Nanobody variants against an Aureobasidium Post-SET domain-containing protein

The target, a Post-SET domain-containing protein from Aureobasidium: MASSTTTKPTKSDHKTPAFPTTANNLQDLLQYTSHASGHGLISLVSLPAGSLFAPISSYTPCIHPQWHTLQTSASSHISLDSAFTYLNHSCFPTLEIDTKAMEVRVARDRELRKGDLLSFFYPSTEWSMDRGFECLCGEKECVGLVKGAKEMERKELERWFVNGYIWDLKEEQEKQDTSMGKTH

The starting nanobody, numbered sequentially like the target: QVQLVESGGALVQPGGSLRLSCAASGFTFRILGMRWYRQAPGKEREWVAGISPNSGRTSYEDSVEGRFTISRDDARNTVYLQMNSLKPEDTAVYYCTKANFSNRGYPSYLYWGQGTQVTVSS

Backbone model:
């Protein structure tokens, strides 16, 4: 979502994205695509499970998280100043974002095929999302409402790659919930 | 404008077969996953089957696995559901839908057509 006022005026540049659709180092790896309900990326390559897709080399630190930002630690966020901004959520993702290594890798449990829609599991980086959304991936393991890792049980999260700081936050939450008599 | 038009529903006897079709338009069909859902009387819609773009990876709800087969024809922008060994509990309105691009902070909504009625009864 662009600024709050761009609930995209009904007009003109509806299909022109606010961020680059191809970064210099990504043009041979992915292709931007869109339709009425959003934007996405498709892979131009086939790669083995777990292999490097691309480094995250174009970004700007952000003080305040926004719709387009990626969380990279318990307290830090970045703007992905590239087509990676348009990576979609999936509960059976094609990619993993490793914020410690600043790399995008093919998911460890599947290969990437040319033509696949590029996606990652948003709670793997996002602790709490102000505006959640209903995931419509249709997979058996779909989490339904996606609001970040904070809203998920540890045992659920263990099914996906999740960044280390998310595990740290989950541990802190569980200690707090135990002292208040709650279970998470 | 996105349009998904389901067809092929009918009344069949238990053990029978049907093939449902869903014609799609208004979006780039080949790059999006497609899904079938169903809604039985008095129940909520439930996911039945899905098929990924390009690779054709398929997945099924447990009660239909082995009996139903989802497939797609990208040249004709059509997704199919072959339903074999039908049981009375398969009676429902069947809907196809497309995967949406799920972006941070944007709502994701399924587009629903009118569906096609499948009735399995003696």
């Amino acid at each position: 979502m662009a600024s709050s006022t761009t609930t995209k005026p009904t007009k003109s540049d509806h299909k022109t994205p606010a961020f680059p659709t191809t970064a210099n180092n990504l043009q041979d790896l992915l292709q931007y695509t869109s339709h009425a309900s959003g934007h996405g990326l498709i892979s131009l390559v086939s790669l083995p499970a777990g292999s490097l897709f691309a480094p995250i080399s174009s970004y700007t630190p952000c003080i305040h998280p926004q719709w387009h930002t990626l969380q990279t630690s318990a307290s830090s966020h970045i703007s992905l100043d590239s087509a990676f901004t348009y990576l979609n959520h999936s509960c059976f993702p094609t990619l993993e974002i490793d914020t410690k290594a600043m790399e995008v890798r093919v998911a460890r449990d599947r290969e990437l095929r040319k033509g696949d829609l590029l996606s990652f599991f948003y709670p793997s980086t996002e602790w709490s999302m102000d505006r959640g959304f209903e995931c419509l991936c249709g997979e058996k393991e779909c989490v339904g409402l996606v609001k970040g890792a904070k809203e998920m049980e540890r045992k659920e999260l263990e099914r996906w790659f999740v960044n280390g700081y998310i595990w740290d936050l989950k541990e802190e939450q569980e200690k707090q919930d135990t002292s208040m008599g709650k279970t998470h | 404008q996105v349009q998904l038009v389901e067809s092929g529903g009918a009344l069949v006897q238990p053990g029978g077969s049907l093939r449902l079709s869903c014609a799609a338009s208004g979006f780039t069909f080949r790059i999006l996953g497609m899904r079938w859902y169903r809604q039985a009387p008095g129940k909520e819609r439930e996911w039945v089957a899905g098929i990924s773009p390009n690779s054709g990876r398929t997945s099924y709800e447990d009660s239909v696995e082995g009996r139903f087969t989802i497939s797609r024809d990208d040249a004709r922008n059509t997704v199919y559901l072959q339903m074999n060994s039908l049981k009375p509990e398969d009676t429902a309105v069947y809907y196809c839908t497309k995967a949406n691009f799920s972006n941070r902070g944007y709502p994701s909504y399924l587009y629903w057509g009118q569906g096609t009625q499948v009735t399995v009864s003696s």

All structures and changes in binding described here are computed predictions, not measurements.

1. The first mutant is I31L+L32F+A99G. In CDR1, I31 rests on target I42 and L32 grazes target H35, while A99 in CDR3 has no steady partner. The combination is computed to be favorable and becomes the parent. F32 now packs against H35, L31 makes only light contacts, and G99 brushes target L136. The pose shifts, adding hydrogen bonds from binder N100 and S102 but losing one from N54. An aromatic ring plausibly suits the histidine, though no single change can be credited.

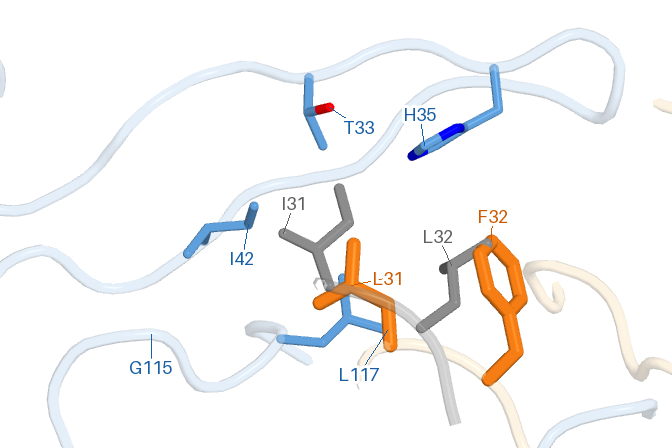
I31L and L32F near target H35 and I42, with old side chains gray, new ones orange and target residues blue. Only one of the repeated predictions is pictured each time, with dashes for its possible hydrogen bonds; only those that persist from model to model count as bonds in the text.

2. In I51E+S55T+Y106D, two changes fall in CDR2, where I51 skims target G138 and S55 has no lasting contact. Y106 in CDR3 lies against target G38 and H39 and hydrogen-bonds to the latter. This mutant is a far poorer predicted binder, and the parent stays. It cannot be placed reliably on the target. Losing the tyrosine ring or introducing either carboxylate could be responsible.

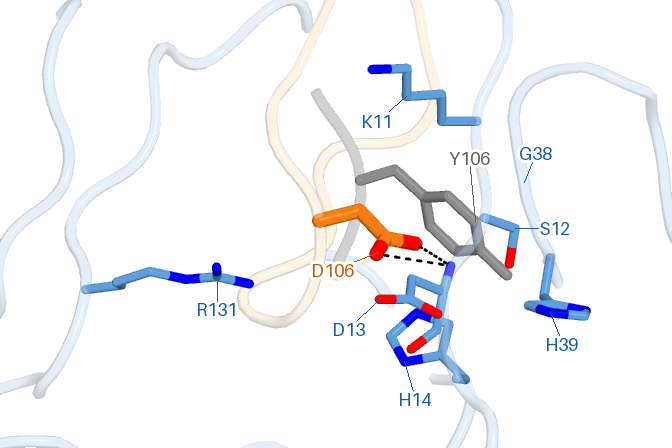
Y106D with target H14, G38 and H39.

3. R104S shortens a CDR3 arginine that lies along target W67, M129 and F133 and hydrogen-bonds to the backbone of W67 and T69. The change is predicted to diminish binding and is dropped. No dependable pose emerges, but serine is presumably too short to cover those hydrophobic side chains or reach the backbone.

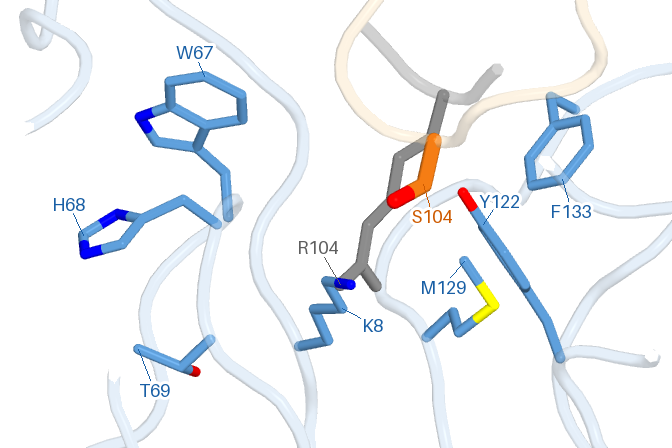
R104S with target W67, T69, M129 and F133.

4. S102D alters a CDR3 serine that pairs backbone to backbone with target H89, touches C135 and hydrogen-bonds to the main chain of L136 and C137. It is computed to be strongly unfavorable, so serine stays. The mutant's placement is uncertain. A small hydroxyl probably fits against this stretch of backbone where a larger, charged group cannot.

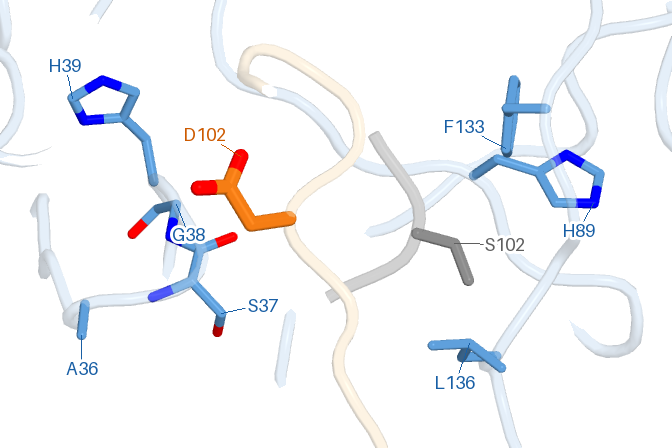
S102D laid onto the parent's pose, with target H89, F133 and L136.

5. S102R puts the opposite charge at the same site, between target H89 and the C135 to C137 loop. This mutant is a much poorer predicted binder than the parent and is set aside. Its pose is also unresolved. Since both charges fare badly, the likely problem is limited room or the cost of burying any charge.

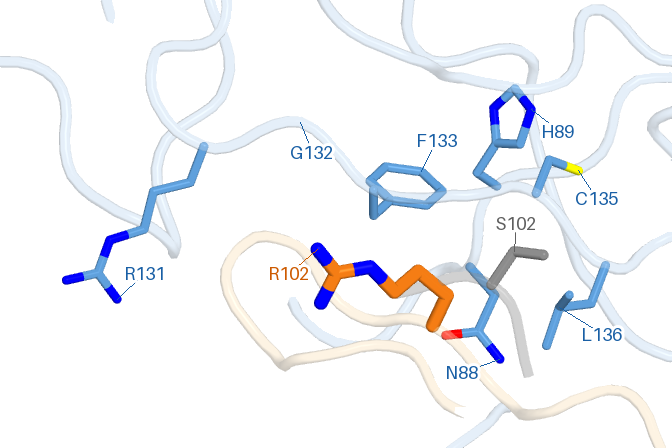
S102R with target H89, C135 and L136.

6. F101S replaces a CDR3 ring nestled among target H35, G38, H39, G40, N88 and L117. It is predicted to diminish binding greatly, and the parent is retained. No trustworthy pose results. Serine would probably leave most of this pocket empty.

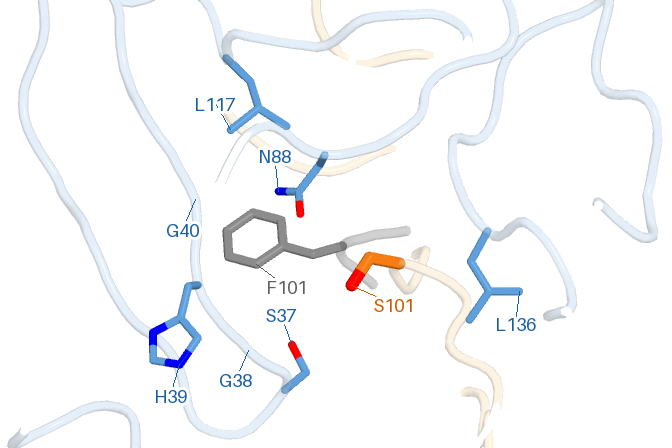
F101S laid onto the parent's pose, with target H39, N88 and L117.

7. I51L exchanges one isomer for another in CDR2, where isoleucine only grazes target G138. The mutant is a far better predicted binder and becomes the parent. Leucine touches G138 just as lightly. Elsewhere, binder N103 gains a hydrogen bond to target Y122 and R104 meets target E126, while Y106 loses its bond to target H39. The local contacts do not explain the gain, which may come indirectly from how the loops are supported.

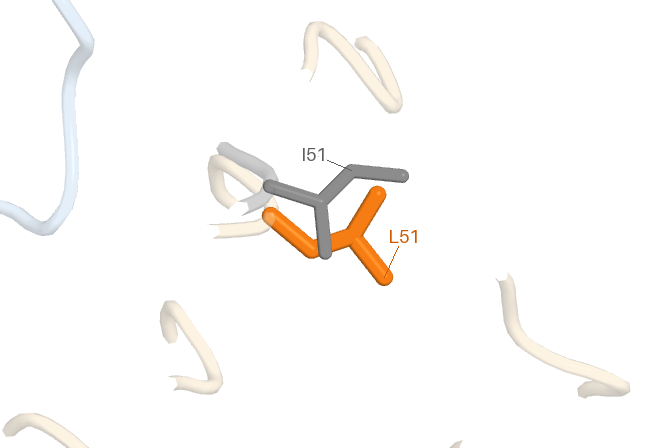
I51L, with no target residue near enough to be drawn.

8. F101L puts an aliphatic side chain in place of the ring that contacts target H35, G38 to G40, N88 and L117. The change is computed to be highly unfavorable and is not kept. Leucine still reaches H35, H39 and L117 but misses both glycines and N88, and the binder's contacts with target Y122 and E126 disappear. Taken with F101S, this suggests that the pocket needs a broad, flat ring as well as hydrophobicity.

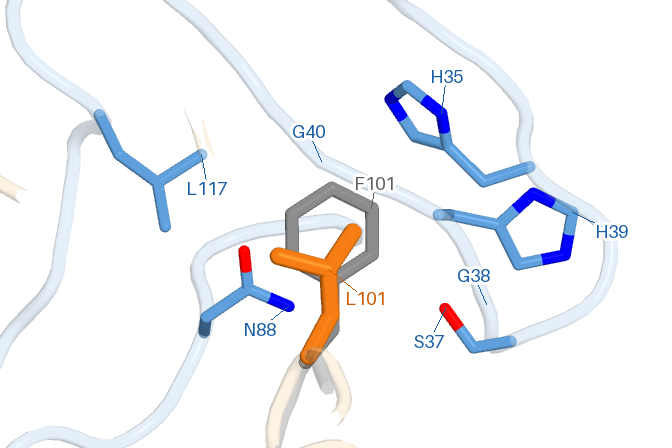
F101L with target H35, G38, H39, G40, N88 and L117.

9. L51I+N100P+N103S restores isoleucine near target G138 and alters two CDR3 asparagines. N100 hydrogen-bonds to target S37 and leans on L136, while N103 bonds to target N88 and Y122. Predicted binding is sharply diminished, and the parent stands. The mutant has no reliable pose. Undoing I51L probably contributes, and proline may distort the loop while serine falls short of its partners, but these effects cannot be separated.

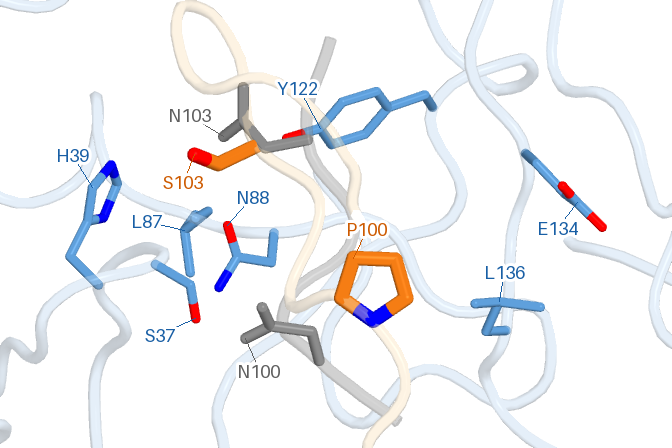
N100P and N103S with target S37, N88, Y122 and L136.

10. Y106S keeps a hydroxyl but removes the ring lying on target G38 and H39. The result is a poorer predicted binder, so tyrosine remains. Serine finds a hydrogen bond to the backbone of target S37, but binder N103 releases target Y122 and R104 loses its packing against target W67 and E126. The new bond apparently cannot replace the ring, which may also steady CDR3.

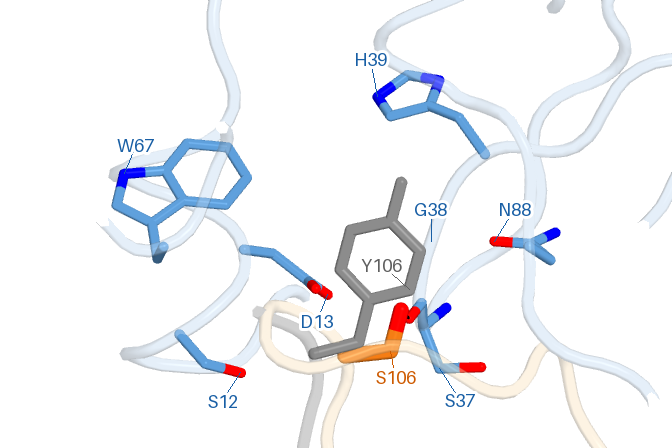
Y106S with target S37, G38 and H39.

11. N100Y enlarges the residue that hydrogen-bonds to target S37 and touches L136. It is computed to be very unfavorable and is discarded. Tyrosine keeps the L136 contact, and binder K98 now bonds to S37 instead, but the contacts of S102, N103 and R104 with target C135, Y122 and E126 are lost. The added bulk probably displaces the neighboring stretch of CDR3.

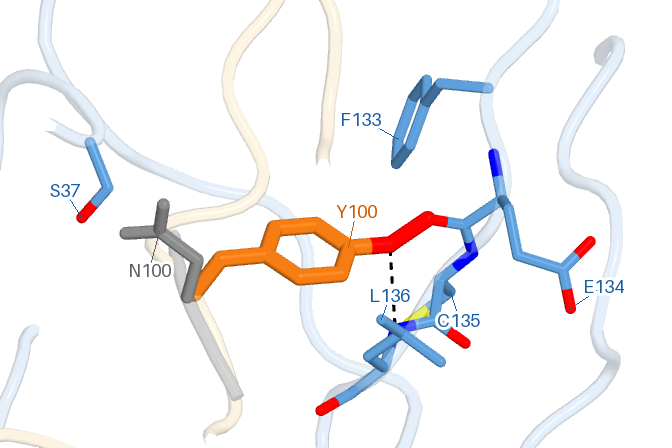
N100Y with target S37 and L136.

12. R30G removes a CDR1 side chain that hydrogen-bonds to the backbone of target G115. Predicted binding is essentially unchanged, and the parent keeps R30. Glycine makes no steady contact, while binder N100 gains a backbone bond with target L136 and Y106 slips off target G38. The arginine's bond may be worth little, or the new one may offset its loss.

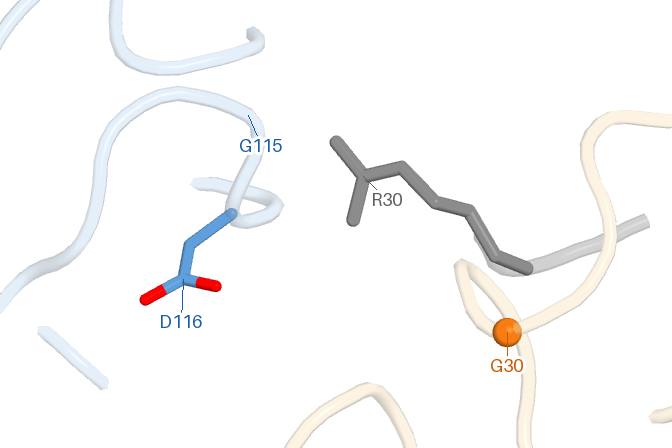
R30G with target G115 and D116.

13. L31V+F101S+G105R changes the leucine resting on target I42, the ring in the pocket around target H39, and a CDR3 glycine that brushes target W67. This is a far poorer predicted binder and goes no further. Its contacts cannot be assigned with confidence. F101S alone is similarly costly, so the result says little about the other two changes.

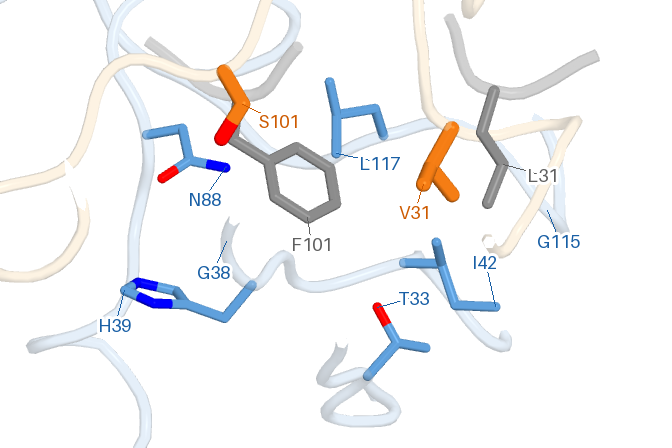
L31V and F101S with target H39, I42, N88 and L117.

14. Y106A trims the tyrosine covering target G38 and H39 to a methyl group. The change is computed to be unfavorable, and the parent stays. Alanine only skims target S37, and binder N103 and R104 again lose target Y122 and E126. The resemblance to Y106S points to the missing ring as the likely cause.

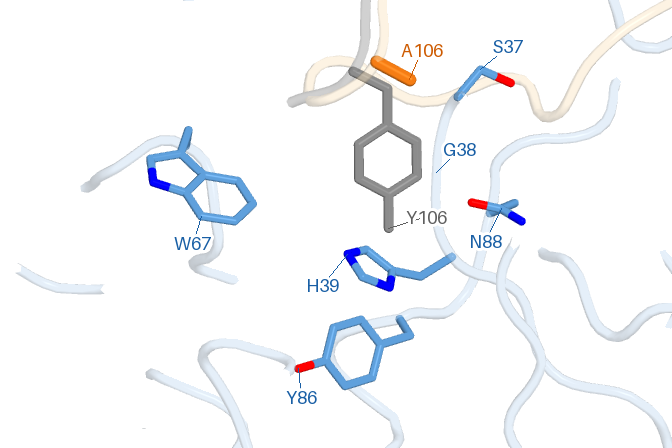
Y106A with target S37, G38 and H39.

15. G33A adds a methyl group at a CDR1 position with no steady target contact. It is predicted to boost binding, and this mutant becomes the parent. Alanine lightly touches target L136, C137 and G138. Binder N100 gains a hydrogen bond to the backbone of target S37 and P107 settles against that serine, while N100 and L110 lose their packing on L136. The methyl may fill a small gap or stiffen CDR1.

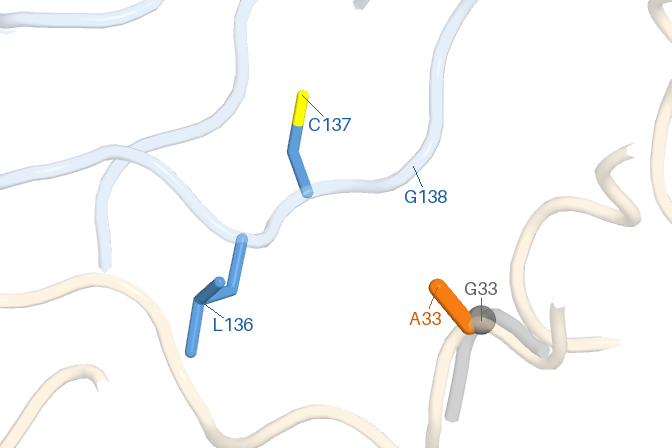
G33A with target L136, C137 and G138.

16. S102P+Y106R+Y109P falls entirely within CDR3. S102 bonds to the target backbone at H89, L136 and C137, Y106 covers target G38 and H39 and bonds to the H39 backbone, and Y109 lies against target K8. The combination is computed to be strongly unfavorable and is rejected. No convincing pose is found. Proline at 102 has neither a hydroxyl nor a backbone NH and would likely break those bonds, though the other changes may also contribute.

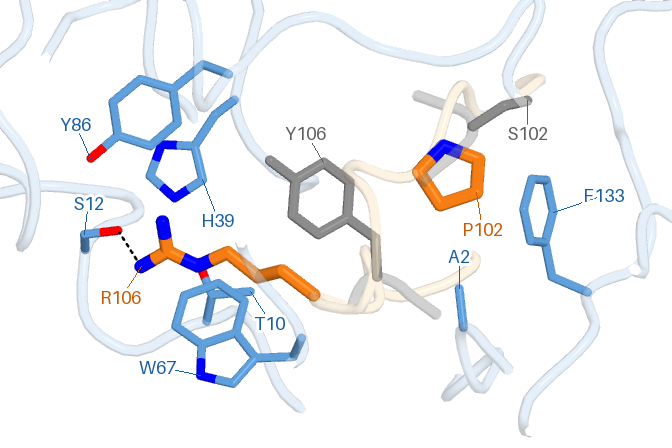
S102P and Y106R with target H39, W67 and F133.

The best design is mutant 15, which carries I31L+L32F+G33A+I51L+A99G and is a far better predicted binder than the start.

Its sequence: QVQLVESGGALVQPGGSLRLSCAASGFTFRLFAMRWYRQAPGKEREWVAGLSPNSGRTSYEDSVEGRFTISRDDARNTVYLQMNSLKPEDTAVYYCTKGNFSNRGYPSYLYWGQGTQVTVSS

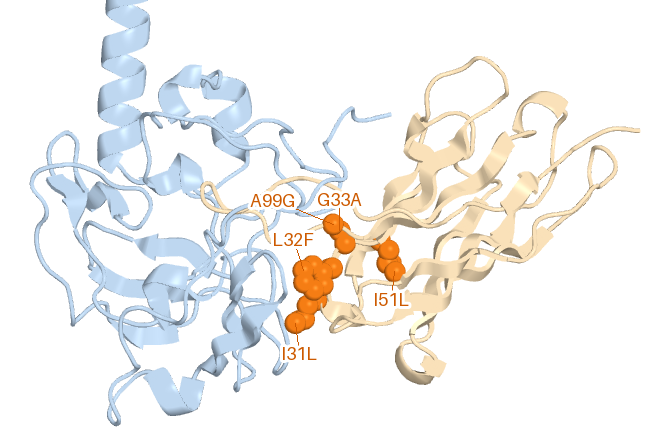
The whole final complex, with the target pale blue, the binder pale orange and side chains that differ from the start as orange spheres.

For this target, the predictions favor an interface carried by CDR3. The binder does best with an aromatic ring at 101 for the pocket lined by target H35, H39 and L117, and a small, neutral serine at 102 for backbone hydrogen bonds. A long arginine at 104 spans target W67, M129 and F133 and forms a salt bridge with E126, while tyrosine at 106 covers target G38 and H39. Asparagines at 100 and 103 supply hydrogen bonds to target S37, N88 and Y122, although 103 is never changed alone.

Around this loop, the predictions favor leucine at binder position 51 and alanine at 33 despite their light contacts, along with L31, F32 and G99 as a group. R30 appears dispensable. They disfavor charge at 102, a bulky ring at 100, and smaller side chains at 101, 104 or 106.